# Reading a nanobody interface, two changes at a time

The target is tRNA (adenine(22)-N(1))-methyltransferase: MKAKISKRLKLVASFLSTGAKFADIGSDHAYLPCYVCQKDPTATAVAGEVNVGPFQRAIETVKAYGLEQQIDVRLGNGLEVFEAEEVNQLVIAGMGGSLIHDILESGKTKLTSVEQIIAQPNVDARAVRKWMIHHGFTITDEDIIEENRHCYEIINAKRLDTPDNKQLDEKDLLFGPILLRSKPPAFYKKWNEEARKLEYVLQQLKQAKQVDQKKYEQFTKEWRWMKEVLSNEAGTYYS

The starting binder is a nanobody (VHH): EVQLVESGGGVVQPGGSLRLSCVASRIIVSKVTMAWYRQTPGNQRDWLATIARFGSIKYADSVKGRFTVSRDNAKNTVYLQMNSLRPEDTALYYCRDVFFDYWGQGTLVTVSS

In silico complex, binder last:
């Protein structure tokens, strides 16, 4: 029986080490753990589910693939589903960035043995990047993929033996320090769409009688950053 | 459009060595998990070795110590160095992008006395 998972989750899987001991937080019926463990007999996973229905469905899925010896399905909120020392990698995908931030913050004492976090925020990746760099993780890789007209960012962060002390500025946090260098097609698609949305917001704020000037100035600055990042600057690129 | 092309197979005597190559196009081998498999007639493909995105490596017990996986990012190529070859290593050898499930066509290795 072959599991079908999205391209987005296949890309998330590609960030895992061979033989990973990982937790998948808010696993979608344990499909990602099953996909990984079916292809890597040396990997083990904790599949976390917050609700009983998805929890029971995940157990059924693991059993249907015959992966009970590699995958432990657990009911719990966020990082409550594992103890420190149980896993060395964490997957947290398919959520808003503020929720990912809150899950990581509330469970941060569980992360002492976690060497690598693979996050896929649906929105507000900046919040996740901020949390990572303030809690001993270095962003070592990023990717972005278009699937079904949506662009999904993946942020990989590692706990390094020799920490990289490079400061990330606000543009790095907004756009992704690795994505800013690579700028794949999905990056342009995402940020063109975000710029268009922000233009609409700026127009609405300008029409309001009592506009919050601080918010307007902040959004204008971010919109300007988006236009800069999207331009093929003179001096380097044939397009 | 992704293509994986194996080469380096051939006929070799027991105890000999071969190096297999897998040249990739339309993917970057350092950004994916690559693996080597082999297949004998009438059997499923057996996993041999994996090299992950960040360089972690695992081997099947049957080849550990005799086979070495590596990659050359400049050539976008994954290698399988096979030493101390035995007749039971005779098989069709495949490389694979594990999670996107792309396979090469295979290269035949024959170990005969």
């Amino acid at each position: 029986m072959k599991a079908k998972i999205s391209k987005r989750l296949k890309l998330v899987a590609s960030f895992l080490s061979t033989g990973a001991k990982f937790a998948d937080i808010g696993s979608d019926h344990a499909y990602l753990p099953c996909y990984v463990c079916q292809k890597d007999p040396t990997a083990t996973a904790v599949a976390g589910e917050v609700n009983v229905g998805p929890f029971q469905r995940a157990i059924e899925t693991v059993k249907a693939y015959g992966l009970e010896q590699q995958i432990d399905v657990r009911l719990g909120n966020g990082l409550e589903v594992f103890e420190a020392e149980e896993v060395n990698q964490l997957v947290i995908a398919g959520m808003g960035g503020s929720l990912i931030h809150d899950i990581l913050e509330s469970g941060k004492t569980k992360l002492t043995s976690v060497e690598q976090i693979i996050a896929q925020p649906n929105v507000d990746a900046r919040a996740v990047r901020k949390w990572m760099i303030h809690h001993g993780f270095t962003i070592t890789d990023e990717d972005i993929i278009e699937e079904n007209r949506h662009c999904y960012e993946i942020i990989n962060a590692k706990r390094l033996d020799t920490p990289d002390n490079k400061q990330l500025d606000e543009k790095d946090l907004l756009f992704g320090p690795i994505l800013l260098r690579s700028k794949p097609p999905a990056f342009y698609k995402k940020w063109n769409e975000e710029a268009r949305k922000l233009e609409y917001v700026l127009q609405q704020l300008k029409q309001a009688k009592q506009v919050d000037q601080k918010k307007y100035e902040q959004f204008t600055k971010e919109w300007r950053w988006m236009k800069e990042v999207l331009s093929n600057e003179a001096g380097t690129y044939y397009s | 459009e992704v293509q994986l092309v194996e080469s380096g197979g051939g006929v070799v005597q027991p105890g000999g060595s071969l190096r297999l190559s897998c040249v990739a196009s339309r993917i970057i081998v350092s950004k994916v998990t690559m693996a080597w498999y082999r297949q004998t007639p009438g059997n499923q493909r057996d996993w041999l070795a994996t090299i992950a995105r960040f360089g972690s490596i695992k081997y099947a017990d049957s080849v550990k110590g005799r086979f070495t996986v590596s990659r050359d990012n400049a050539k976008n190529t994954v290698y399988l160095q096979m030493n101390s070859l035995r007749p039971e290593d005779t098989a069709l050898y495949y490389c694979r992008d594990v999670f996107f499930d792309y396979w090469g066509q295979g290269t035949l290795v024959t170990v005969s006395s």

The site includes two helical stretches of the target, one carrying Lys10, Leu11, Ser14 and Phe15, the other Tyr35, Val36 and Lys39. Loops contribute Ser17, Thr18 and Thr42, and a strand supplies the acidic Asp141 and Asp143. Numbering runs sequentially along each chain and follows no antibody scheme.

All structures and binding effects here are computed, and none has been tested experimentally. Each design is built on the current lead and compared with it, beginning with the starting nanobody.

## T33Y + R53Q

Problem: What is the verdict on T33Y + R53Q?

Solution: Strongly detrimental, by prediction. In the binder's CDR2, Arg53 hydrogen-bonds to target Ser14, rests against Phe15 and forms a salt bridge with Asp141. Glutamine lacks the charge for that bridge. In CDR1, tyrosine adds bulk where Thr33 only grazes target Ser14 and Leu16. The variant cannot be placed reliably, and either change could be responsible.

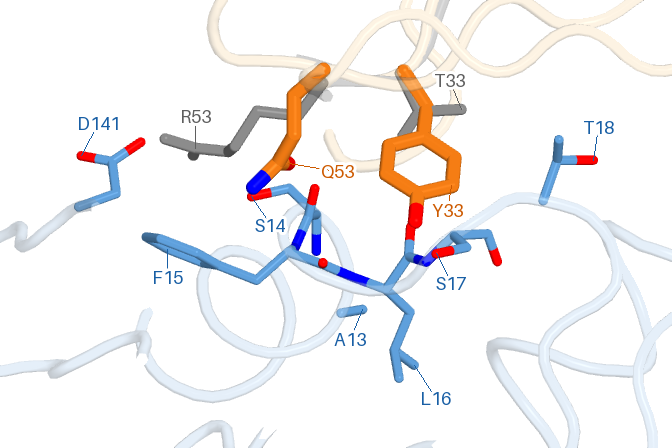
R53Q + T33Y laid onto the earlier pose near target Ser14, Phe15 and Asp141, with old side chains gray, new ones orange and target residues blue. Here and below, any dashes link polar atoms that lie close in one sampled model; the description keeps to bonds found in a majority of the models.

## K31Q + A52E

Problem: Will K31Q + A52E let the binder engage the target more strongly?

Solution: No, predicted binding is far weaker. Binder Lys31, in CDR1, only brushes target Ser14, while Ala52, in CDR2, sits against target Ser17 and Thr18. A long, charged glutamate may not fit where a methyl group does, though no dependable bound structure emerges to check this.

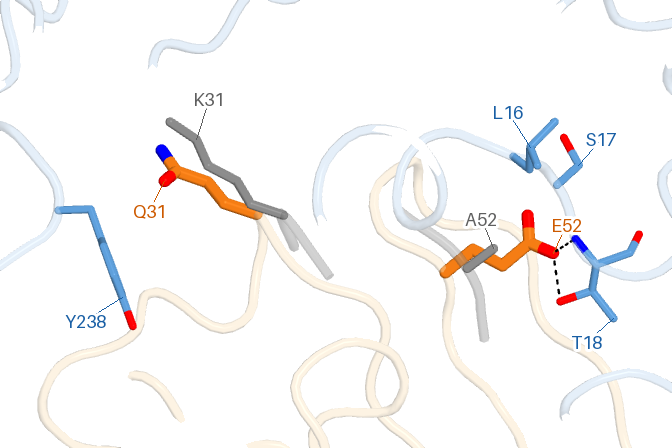
A52E + K31Q with target Leu16, Ser17 and Thr18.

## I28L + F54L

Problem: Is I28L + F54L affinity-enhancing, affinity-reducing or affinity-neutral?

Solution: Affinity-enhancing in the model, so this design becomes the current lead. Binder position 28, in CDR1, makes no lasting contact before or after. In CDR2, Phe54 lies against target Phe15, Asp141, Asn156 and Lys158, and leucine keeps only the first two.

Nearby, binder Arg53 gains a salt bridge to target Asp143 and trades a hydrogen bond to Ser14 for packing. Binder Val98 gains a backbone hydrogen bond to target Lys39, while binder Ala52 eases off target Ser17. The smaller Leu54 may let Arg53 reach both aspartates, although I28L could also contribute.

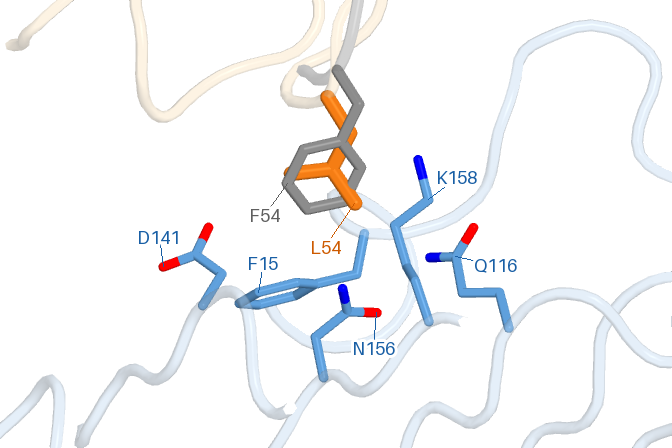
F54L with target Phe15, Asp141, Asn156 and Lys158.

## R96W + F99W

Problem: What is the verdict on R96W + F99W?

Solution: Predicted to be detrimental, so the current lead stays. In CDR3, replacing Arg96 removes a positive charge near target Lys39, but Trp96 finds no stable partner. Binder Trp99 keeps everything Phe99 has: packing with target Ala13, Ser14, Tyr35, Val36 and Lys39, and a backbone hydrogen bond to Tyr35.

Binder Arg53 and Lys58 even gain hydrogen bonds to target Ser14 and Thr42 respectively, while binder Ser56 loses its packing with target Ser17. These contacts do not clearly explain the decline.

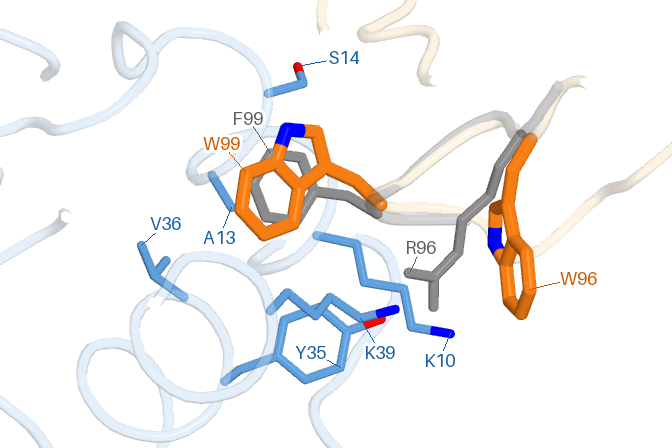
F99W + R96W with target Ser14, Tyr35, Val36 and Lys39.

## T33A + I57Q

Problem: Will T33A + I57Q strengthen the binder's hold?

Solution: No, the computed hold is much weaker, with no trustworthy bound arrangement. Binder Thr33 only skims target Ser14, as binder Ile57 does target Thr18, so direct contacts explain little. Both changes remove a beta-branched side chain, which may help keep CDR1 or CDR2 in shape.

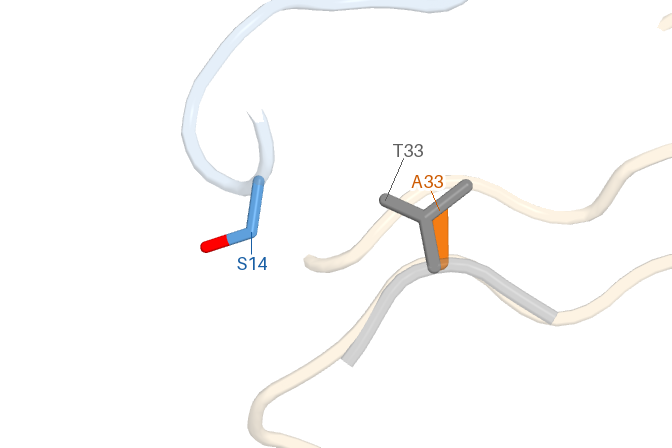
T33A laid onto the earlier pose beside target Ser14.

## S56T + D101Q

Problem: How should S56T + D101Q be categorised?

Solution: As sharply affinity-reducing in the prediction. Binder Ser56 nestles against target Ser17 and hydrogen-bonds to both the backbone and side chain of Thr18. Threonine keeps the hydroxyl, but its extra methyl could crowd that fit. In CDR3, Asp101 forms a salt bridge with target Lys39, which neutral glutamine cannot reproduce. With the variant's placement uncertain, both explanations remain open.

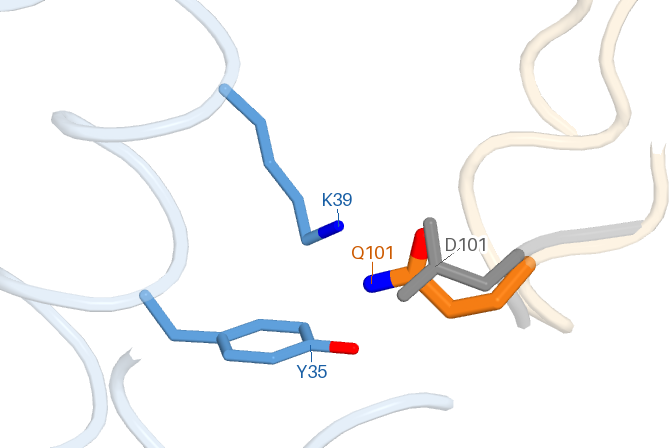
D101Q laid onto the earlier pose near target Tyr35 and Lys39.

## R53P + I57S

Problem: What is the verdict on R53P + I57S?

Solution: Highly detrimental in the model, which finds no convincing complex. Binder Arg53 now pairs with target Asp141 and Asp143 while lying against Ser14 and Phe15. Proline offers neither the reach nor the charge, and it constrains the CDR2 backbone. That is a likely cause, though shrinking binder Ile57, at the edge of target Thr18, may add to it.

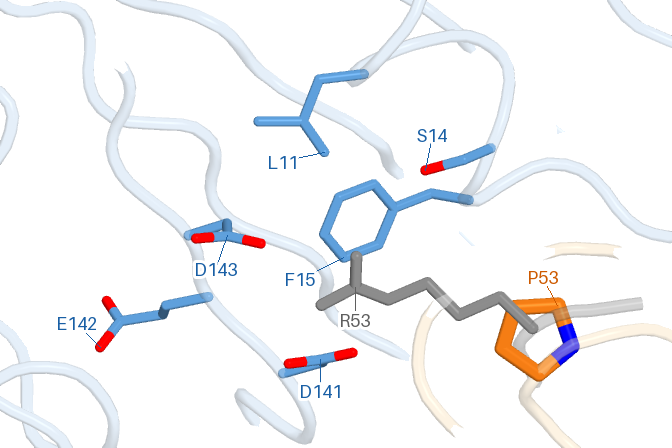
R53P laid onto the earlier pose near target Phe15, Asp141 and Asp143.

## T50N + S56G

Problem: Will T50N + S56G make the binder engage more tightly?

Solution: No, it is expected to engage far less tightly, and its position becomes uncertain. Binder Thr50 and Ser56 both meet target Thr18. Asparagine replaces a compact, partly nonpolar contact with a polar amide, while glycine removes the serine hydroxyl and adds flexibility. Together they plausibly loosen CDR2's fit to this target loop.

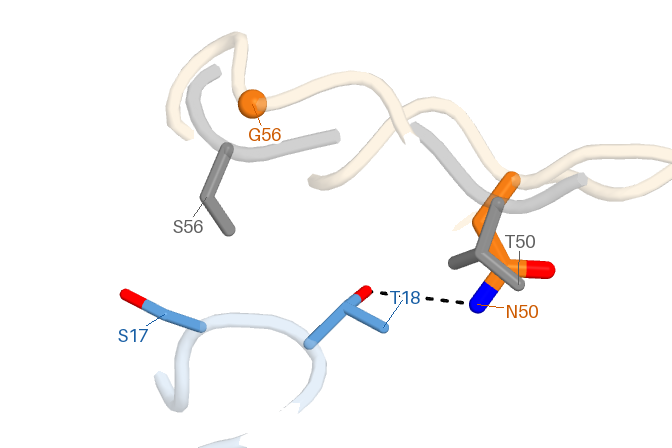
S56G + T50N with target Ser17 and Thr18.

## R96K + F99Y

Problem: Does R96K + F99Y enhance affinity, reduce it or leave it alone?

Solution: It enhances predicted affinity, and both changes join the current lead. Binder Lys96 still places a positive charge near target Lys39. Binder Tyr99 retains the packing with target Ala13, Ser14, Tyr35, Val36 and Lys39, plus the backbone hydrogen bond to Tyr35. Binder Val98 loses its backbone bond to target Lys39.

No new contact accounts for the gain. Perhaps tyrosine suits this partly polar surface by keeping phenylalanine's ring and adding a hydroxyl, without tryptophan's bulk, but its effect cannot be separated from that of R96K.

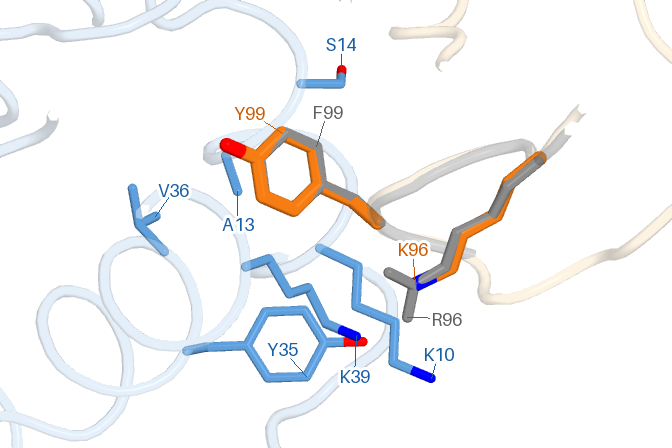
F99Y + R96K with target Ala13, Ser14, Tyr35 and Lys39.

## R26Y + F100I

Problem: What is the verdict on R26Y + F100I?

Solution: Severely detrimental, as computed, with no reliable binding geometry. Binder Arg26, in CDR1, has no persistent target partner, whereas Phe100, in CDR3, covers target Lys10 and Leu11. Isoleucine is also hydrophobic, but its shorter, branched shape may not cover the helix as a flat ring does. An indirect effect of R26Y is also possible.

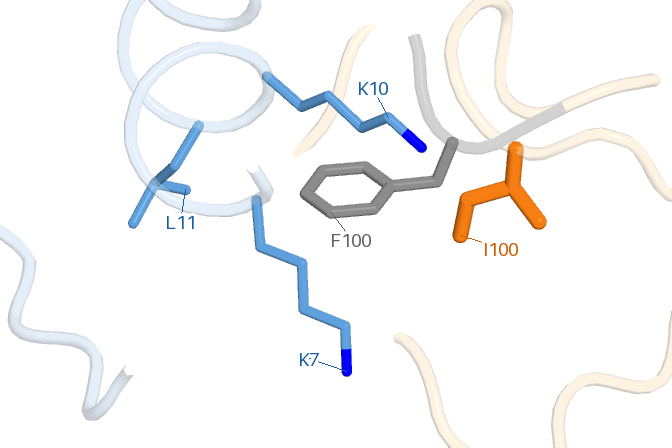
F100I laid onto the earlier pose near target Lys7, Lys10 and Leu11.

## A52L + I57G

Problem: Will A52L + I57G give a stronger interaction?

Solution: No, the modelled interaction is far weaker and its geometry unresolved. Binder Ala52 now lightly touches target Leu16, Ser17 and Thr18. Light contact need not mean spare room, and leucine, like glutamate earlier, may be too large. Replacing binder Ile57 with glycine could also slacken CDR2.

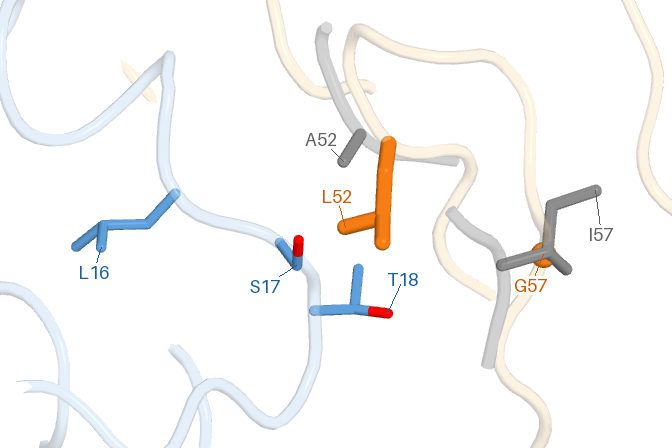
A52L + I57G laid onto the earlier pose near target Leu16, Ser17 and Thr18.

## L28D + D101L

Problem: Which affinity category fits L28D + D101L?

Solution: Affinity-reducing, by a large predicted margin. In the current lead, Asp101 hydrogen-bonds to target Tyr35 and pairs with Lys39, and a leucine side chain can do neither. Binder Leu28 makes no regular target contact, but a charge there could disturb CDR1. The model settles on no clear complex.

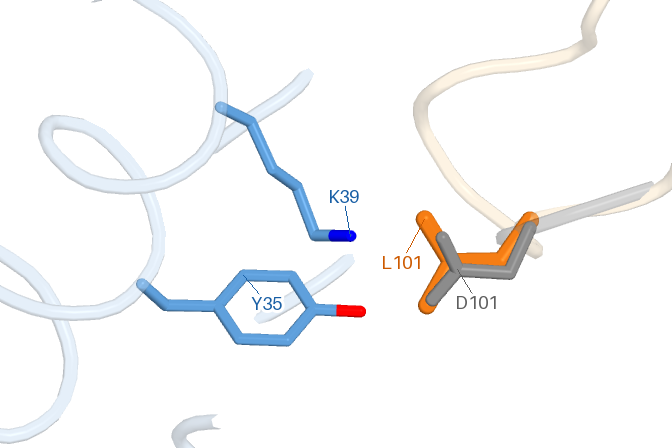
D101L laid onto the earlier pose near target Tyr35 and Lys39.

## I27N + Y99R

Problem: What is the verdict on I27N + Y99R?

Solution: The prediction is strongly detrimental, with no credible placement. Binder Tyr99 spans two target helices, from Ala13 and Ser14 across to Tyr35, Val36 and Lys39. Arginine gives up the ring and would bring positive charge near target Lys39, probably a poor exchange. Binder Ile27 has no consistent contact, so any effect of I27N is likely indirect.

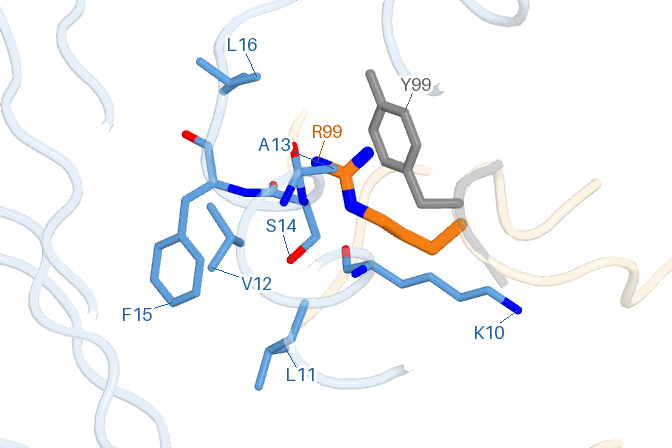
Y99R laid onto the earlier pose near target Lys10, Ala13 and Ser14.

## I27M + T50L

Problem: Will I27M + T50L let the binder engage more strongly?

Solution: No, less strongly, according to the model. Binder position 27 stays off the interface. Binder Leu50 keeps threonine's contact with target Thr18 and also reaches Asp40, while binder Trp47 and Ala52 gain packing with target Pro41 and Ser17 respectively.

However, binder Leu54 loses target Phe15, and binder Lys58 loses target Thr42. The larger leucine may shift CDR2, buying new contacts at the expense of more useful ones.

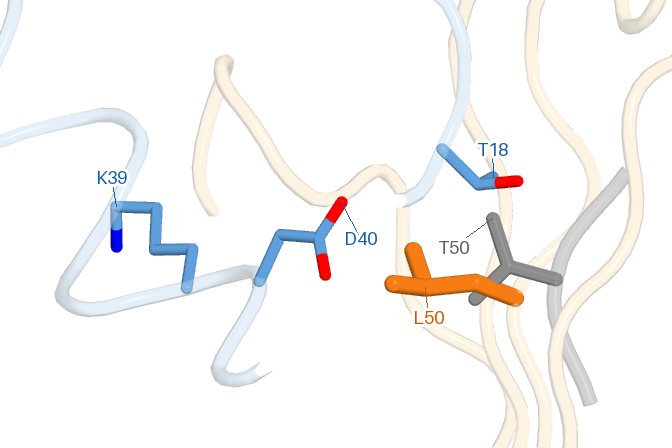
T50L with target Thr18, Lys39 and Asp40.

## T50S + K96E

Problem: How should T50S + K96E be classed?

Solution: As greatly reducing computed affinity. Without threonine's methyl, binder Ser50 scarcely reaches target Thr18. Binder Glu96 removes the like-charge pairing with target Lys39, yet only grazes it and forms no salt bridge. Binder Val98 regains its backbone bond to that lysine, but binder Thr33 loses a hydrogen bond to the target Ser14 backbone, and binder Lys58 leaves target Gly19. Looser packing around the Thr18 loop may contribute, as may the charge reversal.

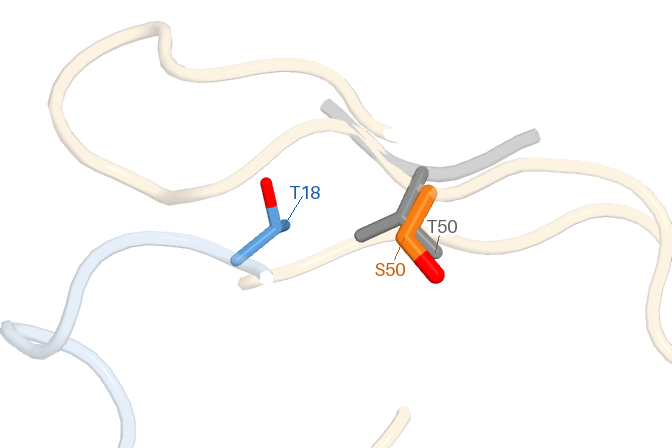
T50S beside target Thr18.

## V32S + K58N

Problem: What is the verdict on V32S + K58N?

Solution: Predicted to be beneficial, making this the current lead. Binder position 32, in CDR1, has no sustained contact in either form. In CDR2, Lys58 lies against target Thr18, Gly19 and Thr42. Asn58 keeps Thr18, gives up Gly19 and hydrogen-bonds to Thr42, while binder Ser56 loses its bond to the target Thr18 side chain. A short amide may suit these threonines better than a long, charged lysine, though V32S could share the credit.

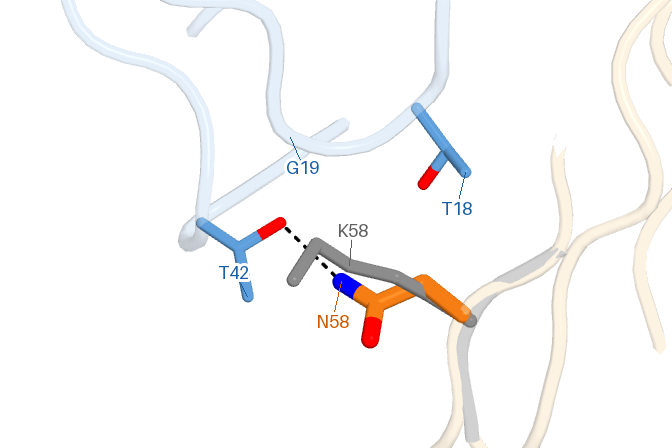
K58N with target Thr18, Gly19 and Thr42.

## I28L + V32S + F54L + K58N + R96K + F99Y

The best design overall carries these six changes and is predicted to bind far better than the start: EVQLVESGGGVVQPGGSLRLSCVASRILVSKSTMAWYRQTPGNQRDWLATIARLGSINYADSVKGRFTVSRDNAKNTVYLQMNSLRPEDTALYYCKDVYFDYWGQGTLVTVSS

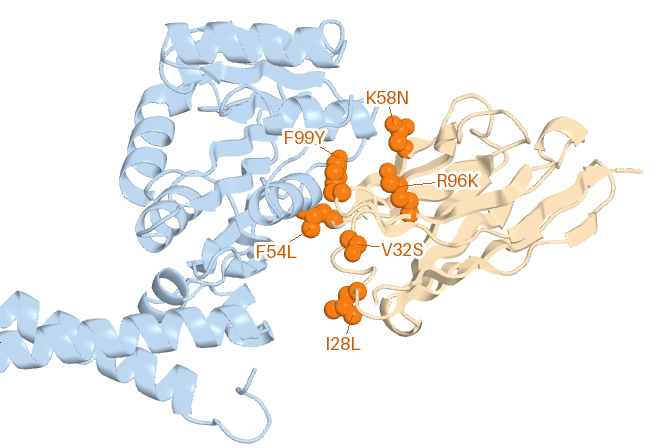
The whole final complex, with the target pale blue, the binder pale orange and side chains that differ from the start as orange spheres.

## What this target wants from a binder

Because changes come in pairs, preferences at single positions are inferences.

In CDR2, the predictions favor Arg53 for bridging target Asp141 and Asp143, with a medium-sized hydrophobic Leu54 against target Phe15. Around target Thr18 they favor compact binder residues: Thr50 for packing, Ala52 for its small size and Ser56 for a hydrogen bond to the target backbone. Binder Asn58 adds a bond to target Thr42, and Thr33 in CDR1 adds one to the backbone of target Ser14.

In CDR3, they favor six-membered aromatic rings, with Tyr99 between the helices and Phe100 over target Lys10 and Leu11. An acidic Asp101 completes the binder's hold on target Tyr35 and Lys39. Lysine is acceptable at binder position 96 despite the nearby like charge.

The predictions disfavor designs that remove the charge at binder position 53 or 101, enlarge Ala52, lose either CDR3 ring, or replace Thr50 or Ser56. Even lightly engaged binder residues such as Ile57 deserve caution, since they may hold the contacting side chains in place.